The target is the gamma-butyrobetaine hydroxylase-like N-terminal domain-containing protein from Pseudomonadota.

Target sequence: MIPENIILSENKKELTLEYGATKSVMSAEFLRVNSPSAEVKGHSPAQKKTVSGKRAVSINSIELVGNYAIKLIFDDGHATGIYTWQYLKELFNGKDKIWKEYITELRKKGLNRD

Starting minibinder sequence: MKPIIIPLHPDLGITFTALESREERSPRGERILLRRMIATVTEDGREYEIEVLLRVLARRRREVLRREARRIKAAARRSRPGAVLEITEN

Structure prediction before any mutation:
Amino acid sequence: MIPENIILSENKKELTLEYGATKSVMSAEFLRVNSPSAEVKGHSPAQKKTVSGKRAVSINSIELVGNYAIKLIFDDGHATGIYTWQYLKELFNGKDKIWKEYITELRKKGLNRD
Amino acid sequence: MKPIIIPLHPDLGITFTALESREERSPRGERILLRRMIATVTEDGREYEIEVLLRVLARRRREVLRREARRIKAAARRSRPGAVLEITEN
């Protein structure tokens, strides 16, 4: 399930995946805090990190990784997340729930998006 | 500052980046896509580029680029600085 277009908004804070008539829009912040890199997800659930302070993050550039993924290079220097088409679809399908859980986790830990 | 558009055309062996993209309406009301793109082709460990000017019905973009893939690759391999390939559907 490969998008027809990947579009990074003018301000570089929104990524759109176009699948025919369907569009999936996700913020740079959402993608950043859910990066699949080992630095965010760790190697086990216990190692998963709550990334905070990313309200203002933007995507500097996008690299194609073979035919199966993209790598997002963020303006905070994070460049190690490789997002498969499947993972991008999973993120968008669960976007509202994942975001709500993230905000709850921030509050629980005394962290914020700033 | 313009949006960055990466049109994905898997299995063509060509990576596209749109430098400019806009739409017009035909006299019959159909969407016409106009794009200025860099097409990058990697063959035998070498990387070739050519600028592509595309004018097609938006609904036929994938079909047209699949049809023209060999022509784009050949033009990229022979390109000189400033070379442009025009792909227009009429």

All structures and binding outcomes described here were computed predictions rather than measurements.

## Design 1: I6R+R61P

The starting binder, the initial working design, had no reliable placement on the target, so its contacts were unknown. Its Ile6, in the first strand, became arginine, and its Arg61, in the helix, became proline. Given I6R+R61P, the binder was predicted to bind worse, and its placement stayed uncertain. Losing a hydrophobic side chain or disturbing the helix could each have been responsible.

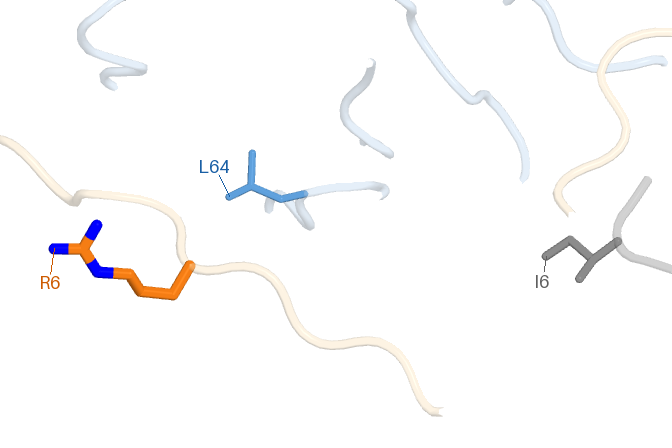
I6R is shown near target Leu64, with the old binder overlaid on the new pose, the old side chain gray, the new one orange and target residues blue. Here and below, any dashes link polar atoms that lie close in one sampled model; the text counts only contacts that most of the models share.

## Design 2: P10I

Isoleucine replaced the starting binder's Pro10, a loop residue with no known partners. For predicted binding, P10I was detrimental. No dependable contacts emerged, though proline's ring may have restrained the loop in a useful shape.

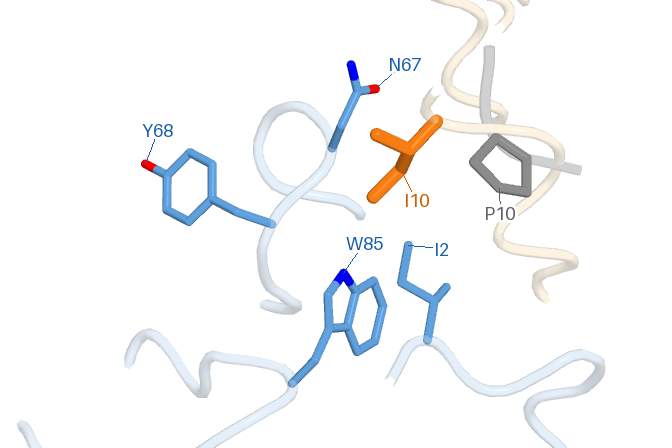
P10I is shown with target Ile2, Asn67, Tyr68 and Trp85.

## Design 3: I5H+R62K

Binder Ile5 in the first strand became histidine, and Arg62 in the helix became lysine. The I5H+R62K variant's affinity was estimated to be lower than that of the working design. Its position remained unresolved, and the effect of a more polar strand could not be separated from that of a different cationic group.

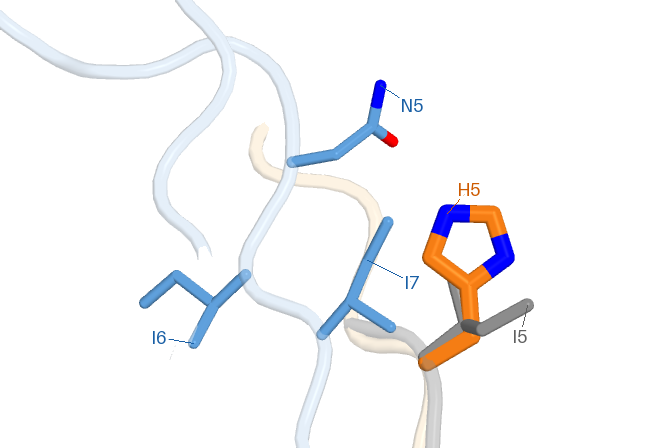
I5H is shown with target Asn5, Ile6 and Ile7.

## Design 4: L8M+R35E

Methionine replaced Leu8 in the binder's first strand, and glutamate replaced Arg35 in the third. With L8M+R35E applied, modelled binding was reduced. There was no trustworthy interface to show whether the more flexible side chain or the reversed charge mattered.

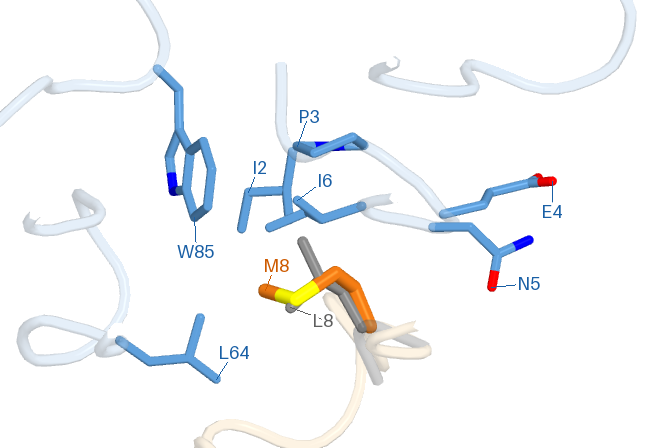
L8M is shown with target residues including Ile6, Leu64 and Trp85.

## Design 5: R62L

Binder Arg62 was mutated alone, to the uncharged leucine. Given R62L, the binder was expected to bind the target worse, and it still lacked a clear placement. Since leucine generally suits helices, the loss perhaps reflected a role for arginine's charged guanidinium group, which the earlier lysine also lacked.

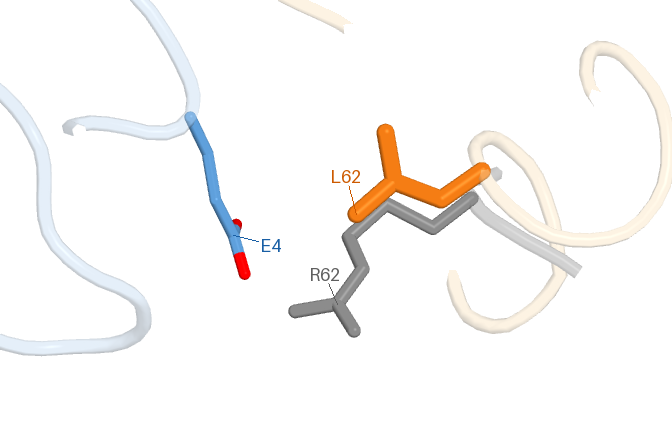
R62L is shown with target Glu4.

## Design 6: L8W

Leu8 in the binder's first strand became tryptophan, a much larger aromatic residue. For computed binding, L8W was detrimental. Contacts remained uncertain, but a preference for leucine's size and branched shape would fit both this result and the design containing L8M.

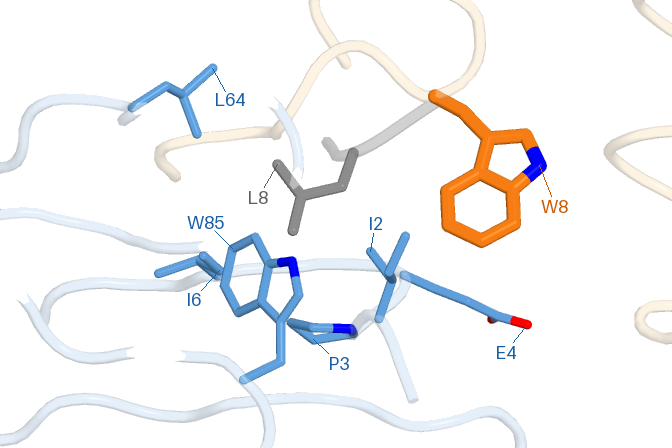
L8W is shown with target Ile2, Pro3, Glu4, Ile6, Leu64 and Trp85.

## Design 7: I4W

Tryptophan replaced binder Ile4, earlier in the same strand. The I4W variant's estimated affinity was lower than the working design's. No reliable complex explained why, although β-branched residues such as isoleucine favor strands, and the indole ring may have been hard to accommodate.

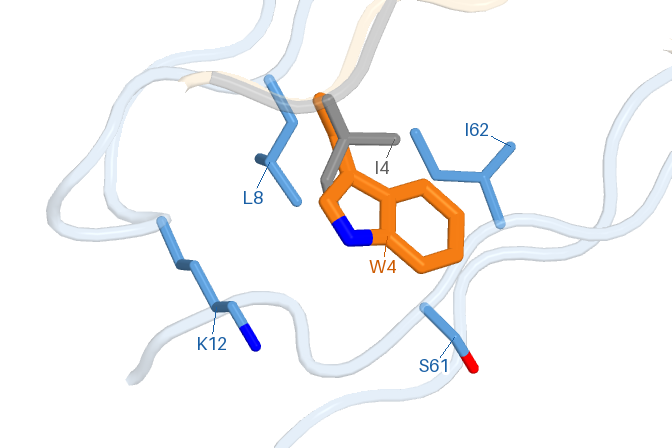
I4W is shown with target Leu8, Lys12, Ser61 and Ile62.

## Design 8: R35N

Arg35 in the binder's third strand became the shorter, neutral asparagine. With R35N applied, binding was predicted to be reduced, and placement stayed unsettled. Both replacements tried here had removed length and positive charge, so either property might have been useful.

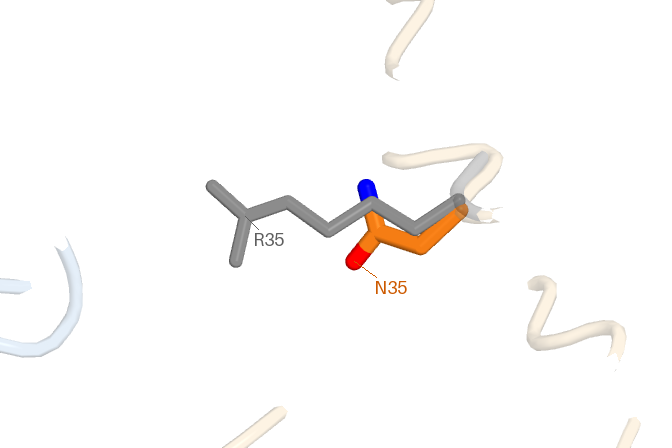
R35N is shown with the old binder overlaid on the new pose and no target residue near enough to draw.

## Design 9: M1Y+I6N

The binder's terminal Met1 became tyrosine, and its strand residue Ile6 became asparagine. Given M1Y+I6N, the binder was predicted to bind worse, again without assignable contacts. Both polar replacements of Ile6 had accompanied losses, suggesting a need for hydrophobicity, but neither was tested alone. The starting sequence remained the working design.

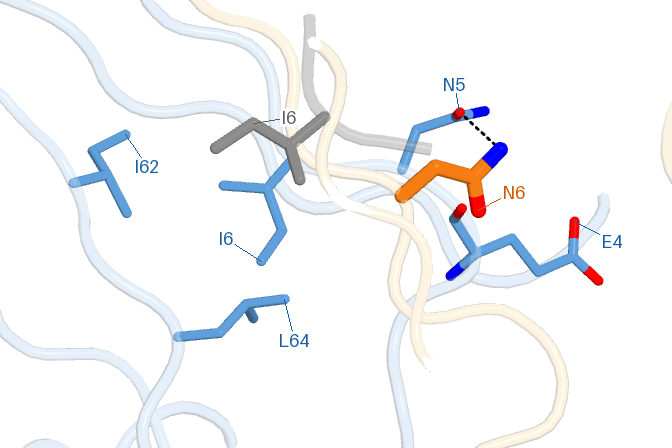
I6N is shown with target Glu4, Asn5, Ile6, Ile62 and Leu64.

## Design 10: P3E

Glutamate replaced binder Pro3, which lay in the loop just before the first strand and had no established contacts. For predicted binding, P3E was beneficial, and this variant became the working design.

The binder now had a well-defined position, with its Glu3 resting against target Ile7. Glutamate's methylene groups can pack against a hydrophobic neighbor while its charge remains in water. Removing proline also restores a backbone NH and loosens the chain, which may have helped the first strand settle beside the target.

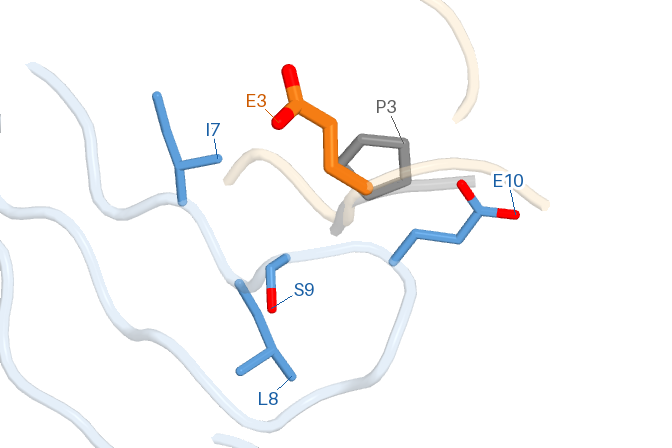
P3E is shown with target Ile7, Leu8, Ser9 and Glu10.

## Design 11: L57S

With P3E carried forward, serine replaced binder Leu57, a fourth-strand residue that made no persistent contact with the target. The L57S variant's affinity was estimated to be close to that of the working design. Ser57 found no regular partner either, which probably explained the tolerance. The mutation was not kept.

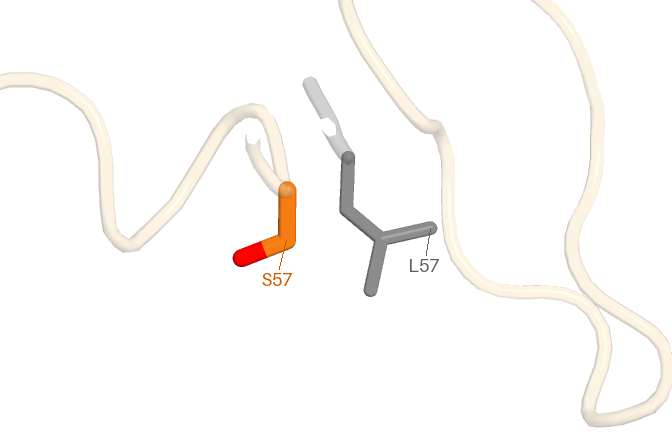
L57S is shown with no target residue close enough to draw.

## Design 12: K2E

Binder Lys2, a loop residue that only grazed target Glu10, became glutamate. With K2E applied, modelled binding was reduced, and the binder could no longer be placed reliably. Repulsion from target Glu10 was a plausible cause, since charges interact even without close packing. Lys2 was retained.

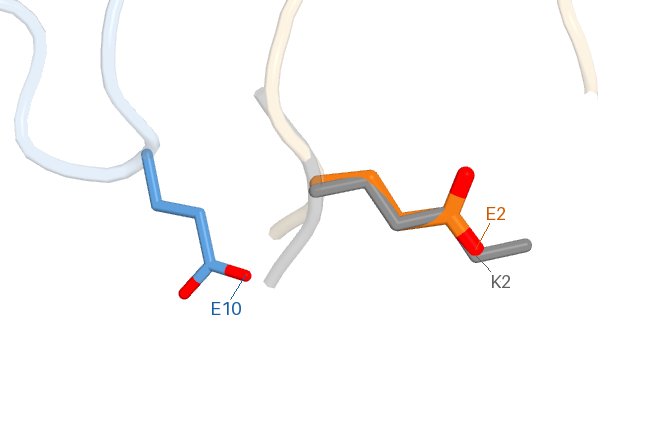
K2E is shown with target Glu10.

## Design 13: P10L+L53S

Binder Pro10, which lay against target Ile2, became leucine. Leu53, in the binder's fourth strand and without a lasting target contact, became serine. Given P10L+L53S, the binder was expected to bind far worse, and its defined placement disappeared. As with P10I, the loop may have needed proline's shape, but Ser53 could also have weakened the binder's own fold.

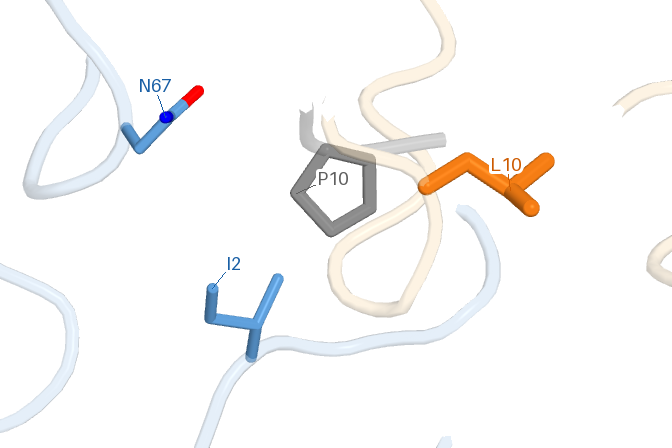
P10L is shown with target Ile2 and Asn67, the variant overlaid on the earlier design's pose.

## Design 14: M1N+D11T

Two binder loop residues changed: Met1, which packed against target Glu10, became asparagine, and Asp11, which hydrogen-bonded to target Asn67, became threonine. For computed binding, M1N+D11T was strongly detrimental. No dependable interface remained. The pair may have loosened contacts at both ends of the first strand, though each mutation's share was unknown.

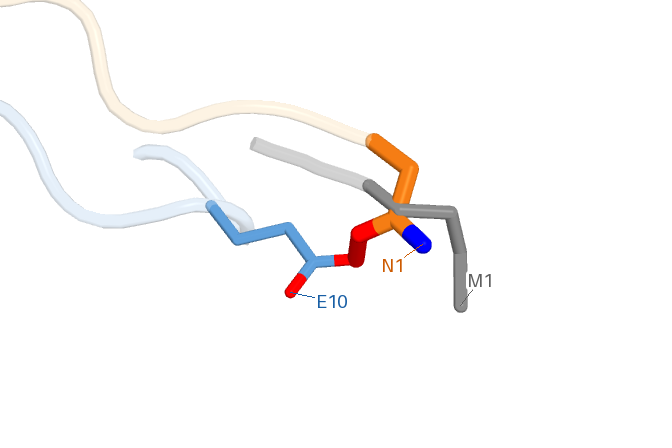
M1N is shown with target Glu10.

## Design 15: M1K+L8K

Lysine replaced both binder Met1, which touched target Glu10, and binder Leu8. The leucine had nestled among target Ile2, Pro3, Ile6, Leu64 and Trp85, while its backbone hydrogen-bonded to that of target Glu4. The M1K+L8K variant's affinity was estimated to be far lower than the working design's.

Its placement became uncertain. Putting a charge into that hydrophobic patch was the likeliest cause, although M1K could have contributed. The working design still carried only P3E.

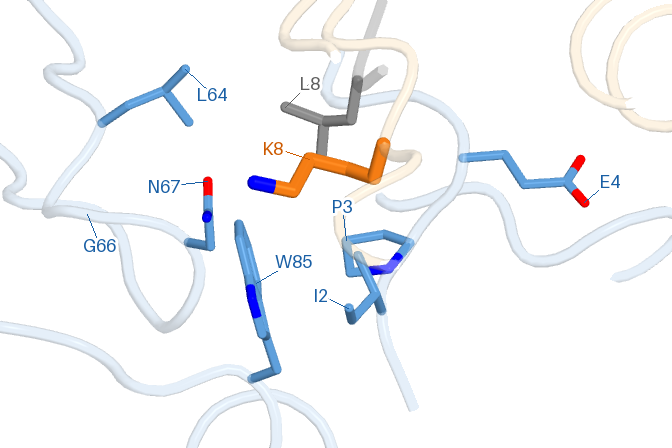
L8K is shown with target residues including Ile2, Pro3, Leu64 and Trp85.

## Design 16: P7E+T15S

Pro7, in the binder's first strand, lightly touched target Glu4 and Asn5 and became glutamate. Thr15, in its second strand, brushed target Leu64 and became serine. With P7E+T15S applied, predicted binding was greatly enhanced, and both mutations were kept.

The new residues made the same faint contacts as the old. Elsewhere, binder Ile5 lost its packing with target Asn5, binder Arg35 lost its hydrogen bond to that residue, and binder Leu8 no longer packed against target Ile2. The contacts therefore did not explain the gain. Removing proline may have made the strand more regular, but neither mutation was tested alone.

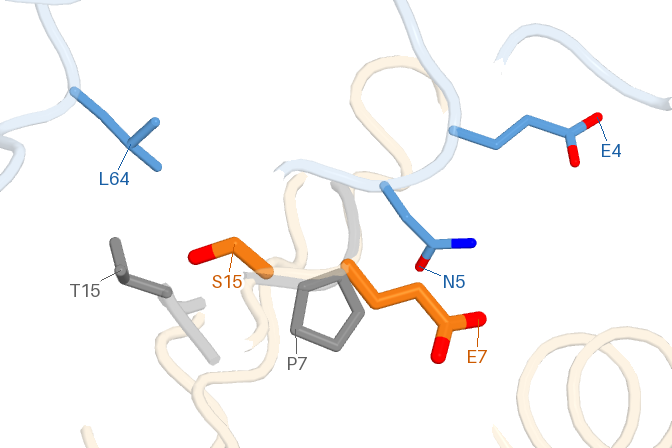
P7E+T15S is shown with target Glu4, Asn5 and Leu64.

## What the target wants from a binder

The best design overall was P3E+P7E+T15S, which had a confidently modelled interface and was predicted to bind far better than the start.

Final sequence: MKEIIIELHPDLGISFTALESREERSPRGERILLRRMIATVTEDGREYEIEVLLRVLARRRREVLRREARRIKAAARRSRPGAVLEITEN

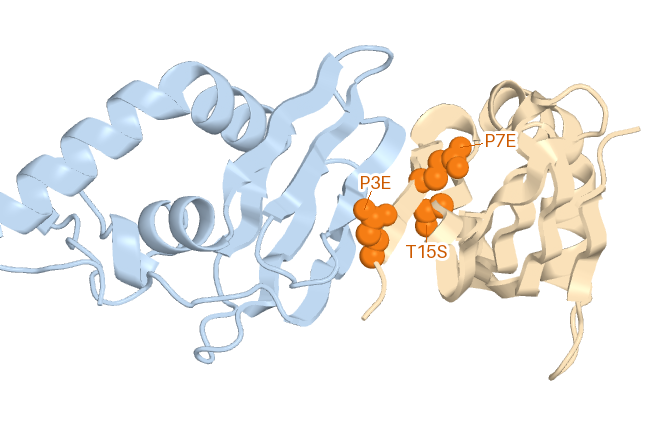
The whole final complex is shown with the target pale blue, the binder pale orange and the side chains changed by P3E+P7E+T15S as orange spheres.

The predictions favored a binder strand running antiparallel to a target strand. Binder Ile4, Ile6 and Leu8 formed backbone hydrogen bonds with target Leu8, Ile6 and Glu4, respectively. Branched aliphatic side chains appeared to suit this stretch: binder Ile4 packed against target Leu8, binder Ile5 against target Ile7, binder Ile6 against target Ile62, and binder Leu8 against target Ile6, Leu64 and Trp85.

At one end of the strand, the binder's long, flexible Met1 lay against target Glu10, Asn11 and Lys12, and its Glu3 against target Ile7 and Ser9. At the other, its compact Pro10 met target Ile2. From the helix, binder Arg62 formed a salt bridge with target Glu4, which in hindsight may explain the preference for arginine.

The predictions thus favored keeping these residues and the binder's Lys2, with glutamate replacing proline at position 3 and, together with Ser15, at position 7. They disfavored tryptophan at binder positions 4 and 8, a negative charge at position 2, and the tested replacements of Pro10, Arg35 and Arg62. Polar residues at positions 5, 6 and 8, and changes to Met1 or Asp11, also looked best avoided, although that evidence came only from paired mutations.